Nanobody variants against 4-oxalocrotonate tautomerase

Target, 4-oxalocrotonate tautomerase from the Terrabacteria group (possibly one domain of it): MSQFVVYGRRQVLAPLRAEFSVLLQDVAVAVLGLPPDKRFHRFVLMDAEDFPTPPHRSERYTIVEVMMFSGRTVATKKAFYAELFAGVEARLGIAPNDLEIHILETPRHDWGIRGKAGDDLALAYEIER

Starting binder, a 119-residue nanobody: QWQLVESGGGLVQAGGSLRLSCTASGFTFRYYFMGWYRQTAGNEREWVAFILFVGTKKYADSVKGRFTISRDNAKNTVYLQMNSLKPEDTAVYYCAARLLGYGSSRDYWGQGTPVTVSS

Predicted complex (target, then binder):
Amino acid sequence: MSQFVVYGRRQVLAPLRAEFSVLLQDVAVAVLGLPPDKRFHRFVLMDAEDFPTPPHRSERYTIVEVMMFSGRTVATKKAFYAELFAGVEARLGIAPNDLEIHILETPRHDWGIRGKAGDDLALAYEIER
Amino acid sequence: QWQLVESGGGLVQAGGSLRLSCTASGFTFRYYFMGWYRQTAGNEREWVAFILFVGTKKYADSVKGRFTISRDNAKNTVYLQMNSLKPEDTAVYYCAARLLGYGSSRDYWGQGTPVTVSS
């Protein structure tokens, strides 16, 4: 299970969010092994006064937060960063200096999903096969 | 106009090796995931391998450990090194440039290069 939040300036992120969401899903499926039919993305569009940024970042400064179940390797997480940095630059025109990615992992039992604790989902998954 | 041109196919004995190449022109190569697919007569195209922007690689179970995909963004070229070839690897091999999340409507496909593996 993974939840994605993308923060950025309204005038930059609003026209990009549809393509950002597609790219984020494609990279997450390929690298993190997420289900291709499940997309949990939120976009937080901020005005300039709501999003002060460091001096050497541009108006395109963007933060991607990922909350997910624990268990991916360090190598998998680093591959996710590398692919997302490259893809976001190539397709969306946001340079690596303007992109930050934060992964927050938690155990399955720290999640409540569809009325169950996250560590109970293995039974629901097998039933839904 | 865009092109994807495969090369390197041919006839090889089982246990042998081939290296396929696919060179792109007329579009921005680094925007795309690159992949190889194969098709036998009367069947749907089967995914073989793909490679993301900077080199993350994925393989179909039937080819893991035997095939290696790579890309050279400076040459707009994707490669498939095929080792330990088996008769069931006989197919027409297609190169593809894919955006995936847009379905097939924004993908580019090559015309294919035939590979025959004799027993």

The site is mostly helical and draws on two stretches of the target, V22 to V31 and A79 to R91, with the loop residue P36 alongside. Small or nonpolar residues such as L23, A30, A86, G87 and A90 lie among the charged D26, E83 and R91.

In the starting design, CDR1 meets target A90 and R91 and reaches target D26 through F33. CDR2 gathers around target E83, and CDR3 touches target V22 and D26. Numbering is sequential along each chain and follows no antibody scheme.

All structures and outcomes here are computed predictions, with nothing measured at the bench. Each variant is built on the best design so far, called the reference, and compared with it. Mutations are always in the binder.

1. F33→P makes for a worse predicted binder. In the reference, this CDR1 phenylalanine rests against target D26, whereas proline finds no lasting contact. Binder R30 also leaves target A90, and the hydrogen bonds from binder Y31 to target R91 and from binder K58 to target A30 disappear, although binder Y32 gains packing on target R91. Proline removes the ring and constrains the backbone, which may explain why the changes spread beyond one position.

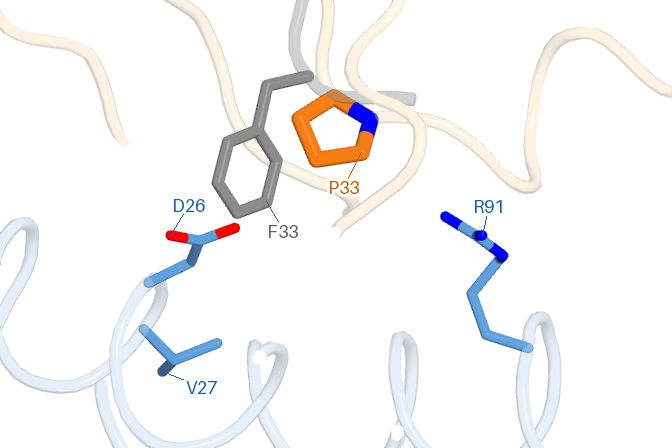
F33→P beside target D26, V27 and R91, with the old side chain in gray, the new one in orange and target residues in blue. Throughout, dashed lines are the polar contacts of just the one model drawn; the text goes by what most predictions agree on, which may be fewer bonds.

2. The F33→Y/L52→R variant loses heavily to the reference on predicted affinity. Binder F33 normally lies against target D26, and L52 in CDR2 against target A30 and E83. The variant cannot be placed reliably on the target, so its new contacts are unknown. Arginine might seem a good partner for the glutamate, but a long, charged side chain may fit poorly where leucine packs. Neither mutation can be blamed separately.

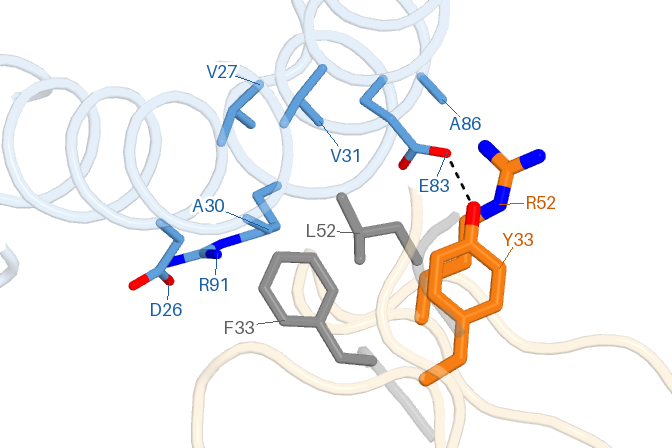
F33→Y/L52→R with target D26, A30, E83 and R91 among the residues drawn.

3. F53→L/T56→I is likely very detrimental to binding. In the reference, F53 in CDR2 spans both stretches of the site, touching target L23, A86, G87 and R91, while binder T56 hydrogen-bonds to target E83 through backbone and side chain. No trustworthy arrangement of the complex emerges for the variant. Leucine offers less surface than the ring and isoleucine has no hydroxyl, so either change could contribute.

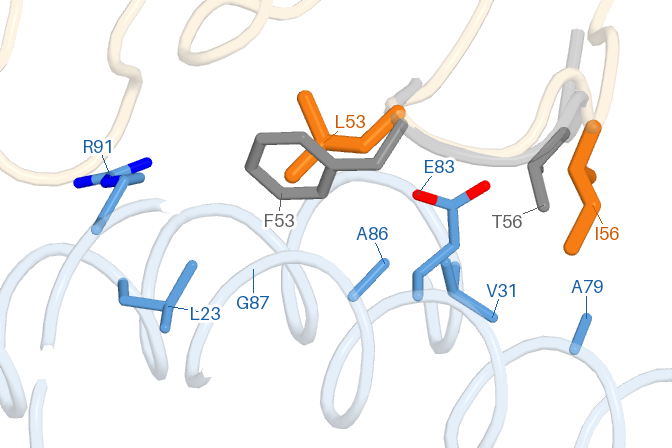
F53→L/T56→I amid target L23, V31, E83, A86, G87 and R91.

4. V54→M gives a weaker binder in the prediction. This CDR2 valine sits against target A82 and E83, with its backbone hydrogen-bonded to the latter. Methionine keeps all of that and extends to target A86, but neighboring binder F53 loses its packing against target R91. The longer side chain may gain its reach at the cost of unsettling the ring next door.

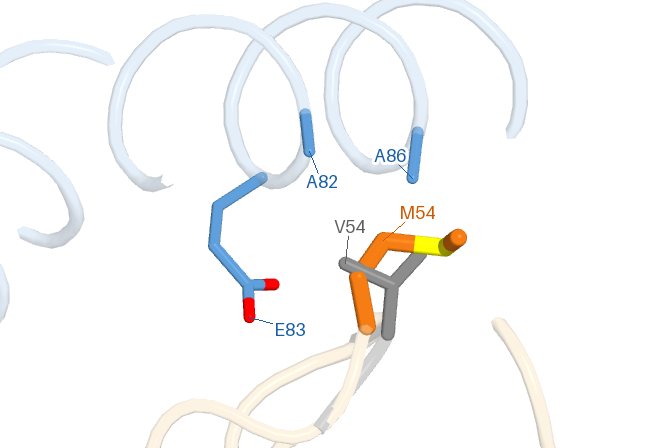
V54→M next to target A82, E83 and A86.

5. The Y31→L variant loses on computed affinity. Leucine at this CDR1 position preserves the packing on target A90 and the backbone hydrogen bond to target R91, but cannot reproduce tyrosine's hydrogen bond to the backbone of target A90. Binder R30 also comes away from that alanine. The cost could lie in the missing bond, or in how the branched leucine fits among its neighbors.

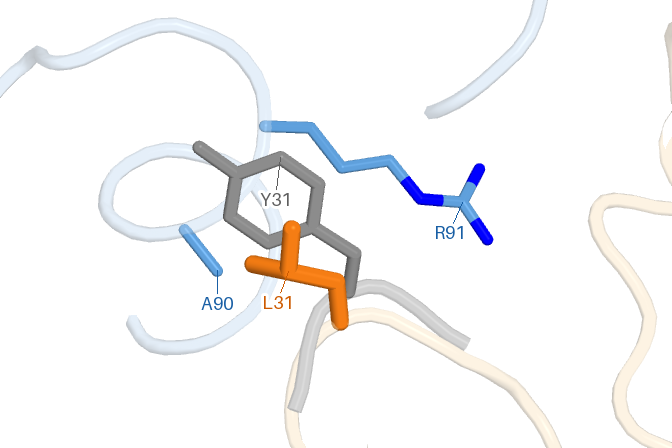
Y31→L facing target A90 and R91.

6. L100→M is expected to be neutral for binding. Leucine at this CDR3 position only grazes target D26, and methionine does the same. Exchanging one nonpolar side chain for another probably matters little where so little of it meets the target. The starting design remains the reference.

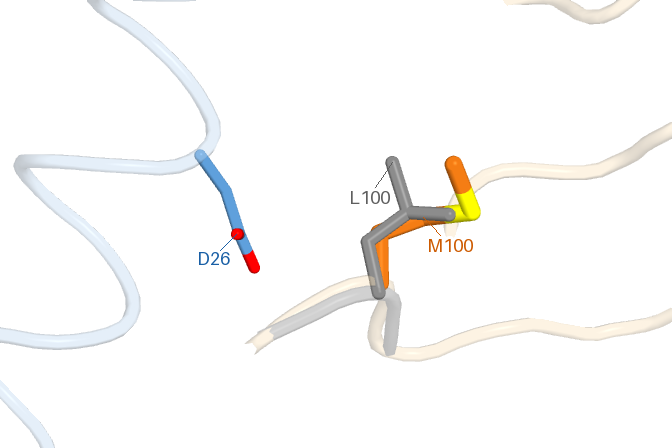
L100→M near target D26.

7. F33→M/L52→R makes for a far worse modelled binder. The reference has binder F33 on target D26 and binder L52 on target A30 and E83, while the variant has no dependable placement to compare with them. It shares L52→R with variant 2, which casts suspicion on the arginine. Both variants also replace F33, however, so the cause stays unresolved.

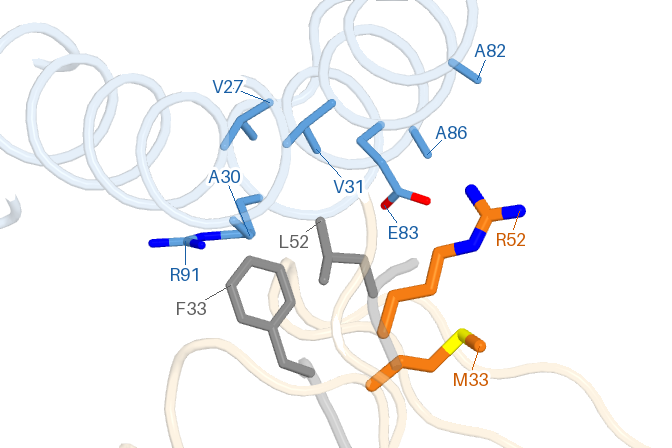
F33→M/L52→R with surrounding target residues, including V27, A30, E83 and R91.

8. The Y31→L/L99→T variant falls behind the reference on predicted affinity. Binder L31 again lacks the hydrogen bond to the backbone of target A90. In CDR3, threonine packs against target D26, which L99 only brushes, and the backbone of binder L100 now bonds to that aspartate. Binder F33 and F53 add packing on target V27 and E83, respectively. Against these gains, binder R30, K58 and Y102 give up interactions with target A90, A30 and V22. L99→T thus rearranges contacts without rescuing Y31→L.

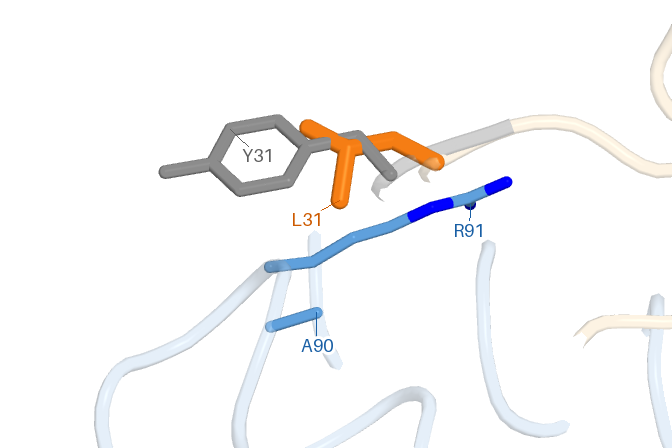
The Y31→L mutation of this pair, with target A90 and R91.

9. G101→L is likely beneficial for binding. Glycine at this CDR3 position offers only a backbone hydrogen bond to target D26. Leucine keeps the bond and lays its side chain against the same residue. Elsewhere, binder F33 gains packing on target R91, binder T56 reaches target V31, and the backbone of binder L99 bonds to target R91, while binder Y102 leaves target V22. Leucine plausibly fills space that glycine leaves empty and makes the loop less flexible. This variant becomes the reference.

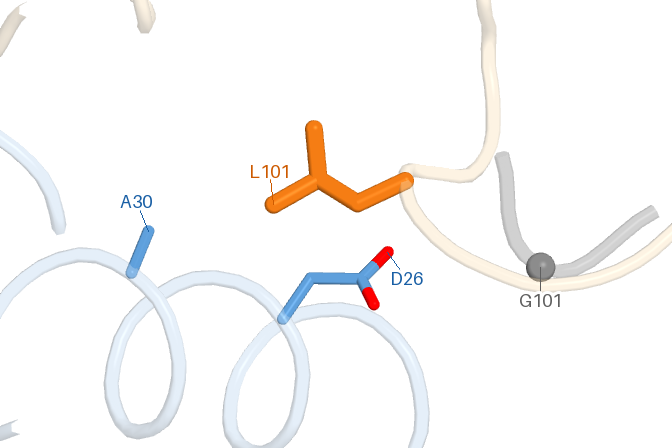
G101→L by target D26 and A30, with the old binder superimposed on the new pose.

10. K57→A/K58→H makes for a better predicted binder. Position 57 in CDR2 has no persistent target contact as either lysine or alanine. Binder K58 packs against target A30 and hydrogen-bonds to its backbone, but also brings a positive charge close to target R129. Histidine, which is mostly uncharged at neutral pH, keeps the bond without that pairing. Packing of binder F33 on target R91 and of binder V54 on target A82 is lost. Relief of repulsion is a reasonable explanation, although neither mutation is tested alone. Both are carried forward.

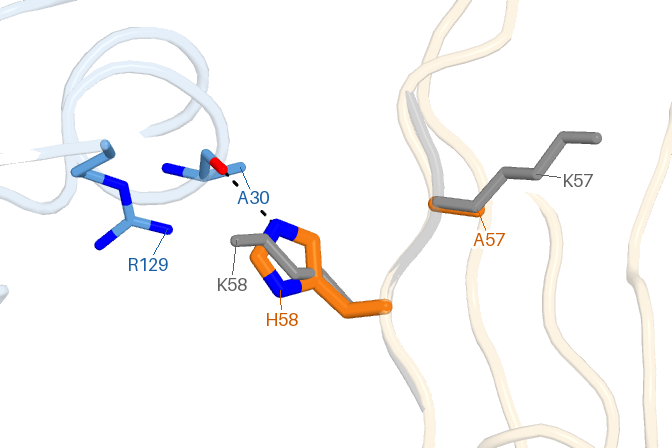
K57→A/K58→H with target A30 and R129.

11. The H58→S variant ties with the new reference on computed affinity. Serine drops the hydrogen bond to the backbone of target A30 and makes no stable contact of its own, while binder V54 regains target A82. The bond therefore looks dispensable. This fits the idea that variant 10 benefits more from shedding lysine than from acquiring histidine. The reference keeps H58.

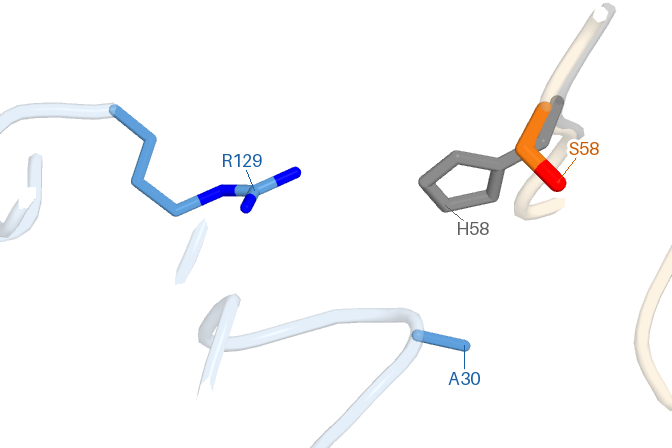
H58→S in the vicinity of target A30 and R129.

12. Y102→F is likely neutral for binding. In the current reference, this CDR3 tyrosine lies against target V29 and P36, and phenylalanine does likewise. Both partners are nonpolar, so the ring appears to supply the contact with little help from the hydroxyl. Y102 stays.

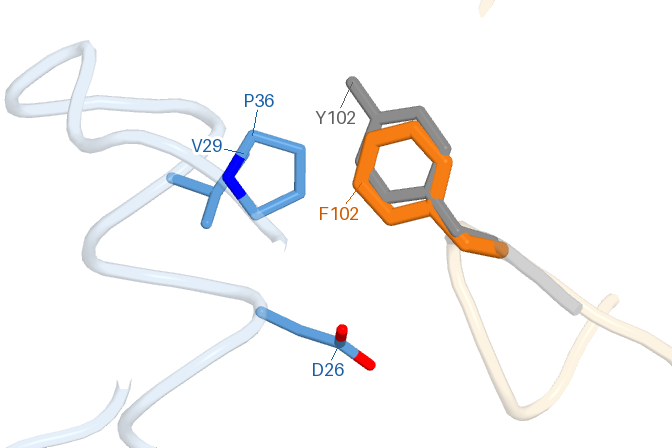
Y102→F alongside target D26, V29 and P36.

13. L100→Y leaves predicted binding essentially unchanged. Leucine only skims target V22 and D26, whereas the larger tyrosine settles against V22. Binder V54 and L99 pick up packing on target A82 and R91, respectively, and binder Y31 loses a hydrogen bond that it makes to target E19 in this reference. These changes may cancel, or each may be worth little. The mutation is not kept.

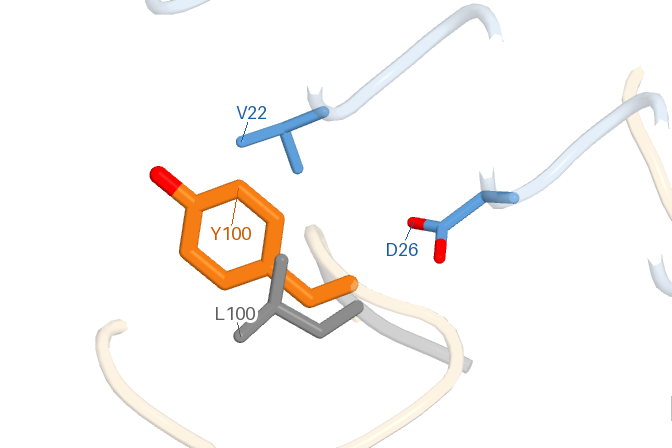
L100→Y beside target V22 and D26.

14. The Y31→A variant wins on predicted affinity. Tyrosine here hydrogen-bonds to target E19 and packs against target A90 and R91. Alanine retains only the packing on A90 and the backbone hydrogen bond to R91, while binder V54 recovers target A82. The contacts alone do not explain the gain. Since leucine fares worse than tyrosine and alanine better, though both lack the hydroxyl, shape may matter more than side-chain hydrogen bonding: a methyl group could let CDR1 sit comfortably where a branched chain does not. Leucine is tested on an earlier reference, so the comparison is tentative. Y31→A is carried forward.

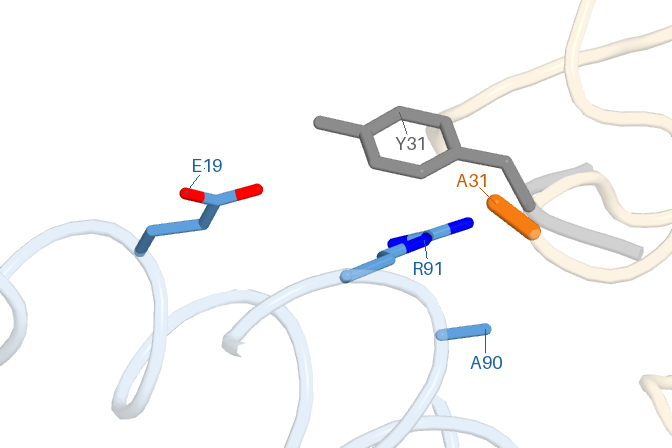
Y31→A with target E19, A90 and R91.

15. T56→S is expected to be neutral relative to the reference. Serine preserves the backbone and side-chain hydrogen bonds to target E83, along with the packing there. Lacking threonine's methyl group, it no longer touches target V31, a contact that seems to contribute little. T56 stays.

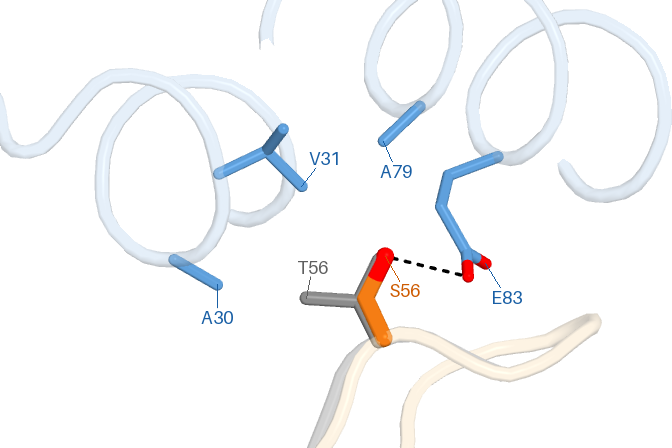
T56→S among target A30, V31, A79 and E83.

16. F33→E/V54→K makes for a much worse binder in the model. Glutamate at 33 forms a salt bridge with target R91, but replaces the ring's packing on target D26 with a nearby like charge. Binder L101 also loses its packing on that aspartate. Lysine at 54 keeps valine's contacts and adds target A86, as methionine does in the unfavorable variant 4. Repulsion at the aspartate and excess length at 54 are both plausible costs, and their shares cannot be separated.

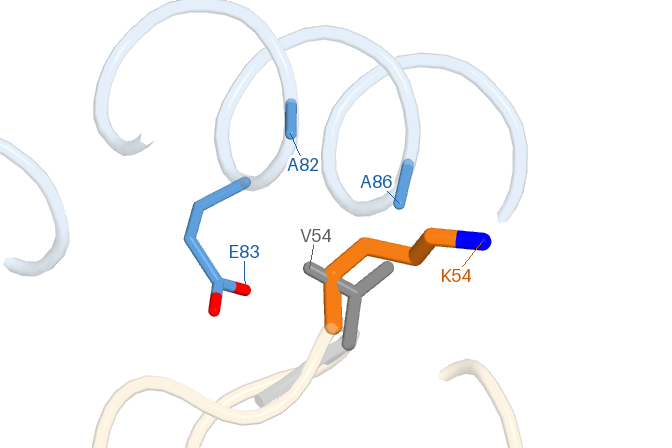
The V54→K mutation of this pair, with target A82, E83 and A86.

17. The L101→K variant loses to the reference on modelled affinity. Leucine by now lies across target D26, V29 and A30. Lysine holds the backbone hydrogen bond to target D26 but gives up all of this packing, and forms no salt bridge despite the opposite charges. Together with variant 9, this suggests that the position rewards nonpolar bulk, which neither glycine nor lysine supplies as leucine does.

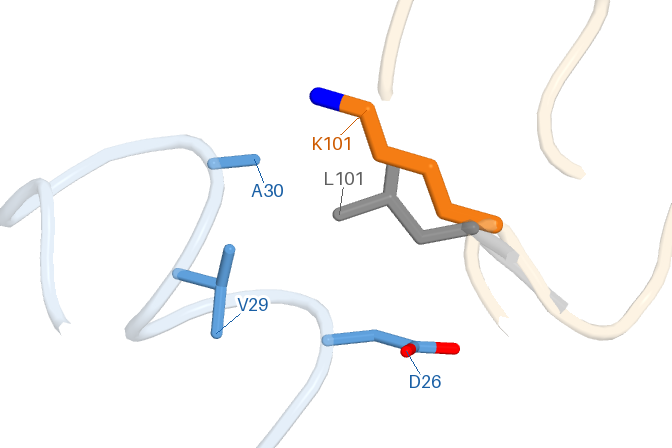
L101→K facing target D26, V29 and A30.

18. T56→Y is likely neutral for binding. Tyrosine keeps the backbone hydrogen bond to target E83 and the packing on target V31 and E83. It trades threonine's side-chain hydrogen bond for extra packing on target A79. With serine, threonine and tyrosine faring alike, the backbone bond and E83 packing that they share may matter more than side-chain size. The reference is unchanged.

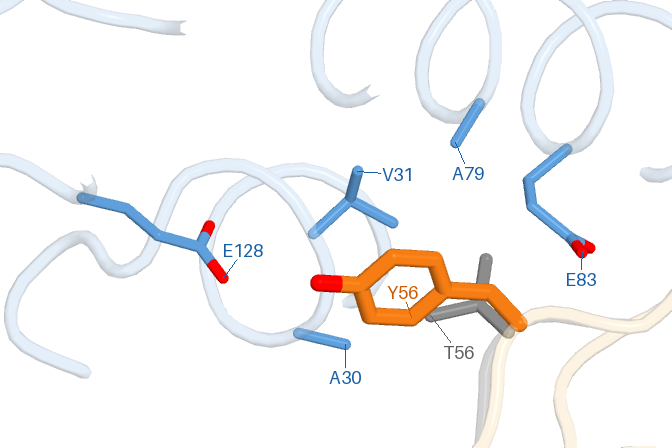
T56→Y with target A30, V31, A79, E83 and E128.

The best design overall is variant 14, which carries Y31→A/K57→A/K58→H/G101→L. It is predicted to bind far better than the starting design, and its interface is modelled with confidence.

Final sequence: QWQLVESGGGLVQAGGSLRLSCTASGFTFRAYFMGWYRQTAGNEREWVAFILFVGTAHYADSVKGRFTISRDNAKNTVYLQMNSLKPEDTAVYYCAARLLLYGSSRDYWGQGTPVTVSS

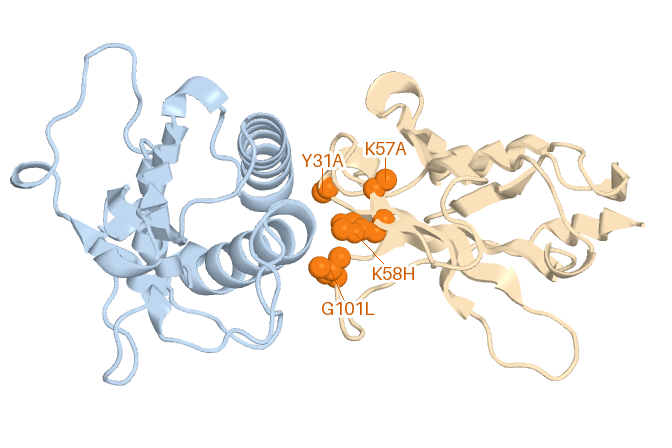
The whole final complex, with the target in pale blue, the binder in pale orange and the side chains that differ from the start as orange spheres.

For this target, the predictions favor a binder that meets the charged residues largely with backbone hydrogen bonds and surrounds them with uncharged side chains. The CDR2 backbone from F53 to T56 holds target E83, the backbones of binder A31 and L99 hold target R91, and that of binder L101 holds target D26.

Around those bonds, the clearest preference is for leucine at binder position 101, covering target D26, V29 and A30. The predictions also favor a small alanine at 31, a compact valine at 54, and replacing the lysine pair at 57 and 58, of which 58 lies near target R129. Binder F33, L52 and F53 are best retained for their packing, although the evidence for the last two comes only from paired mutations. There is more freedom at binder positions 56 and 100, histidine and serine serve equally at 58, and either tyrosine or phenylalanine suits 102.

The predictions argue against proline at binder position 33, leucine at 31, methionine at 54, and glycine or lysine at 101. The largest predicted losses come from paired mutations that replace F53 along with T56, or replace F33 while putting a positive charge at 52 or 54. A nearby opposite charge on the target appears to be a poor reason to give up a well-packed nonpolar side chain.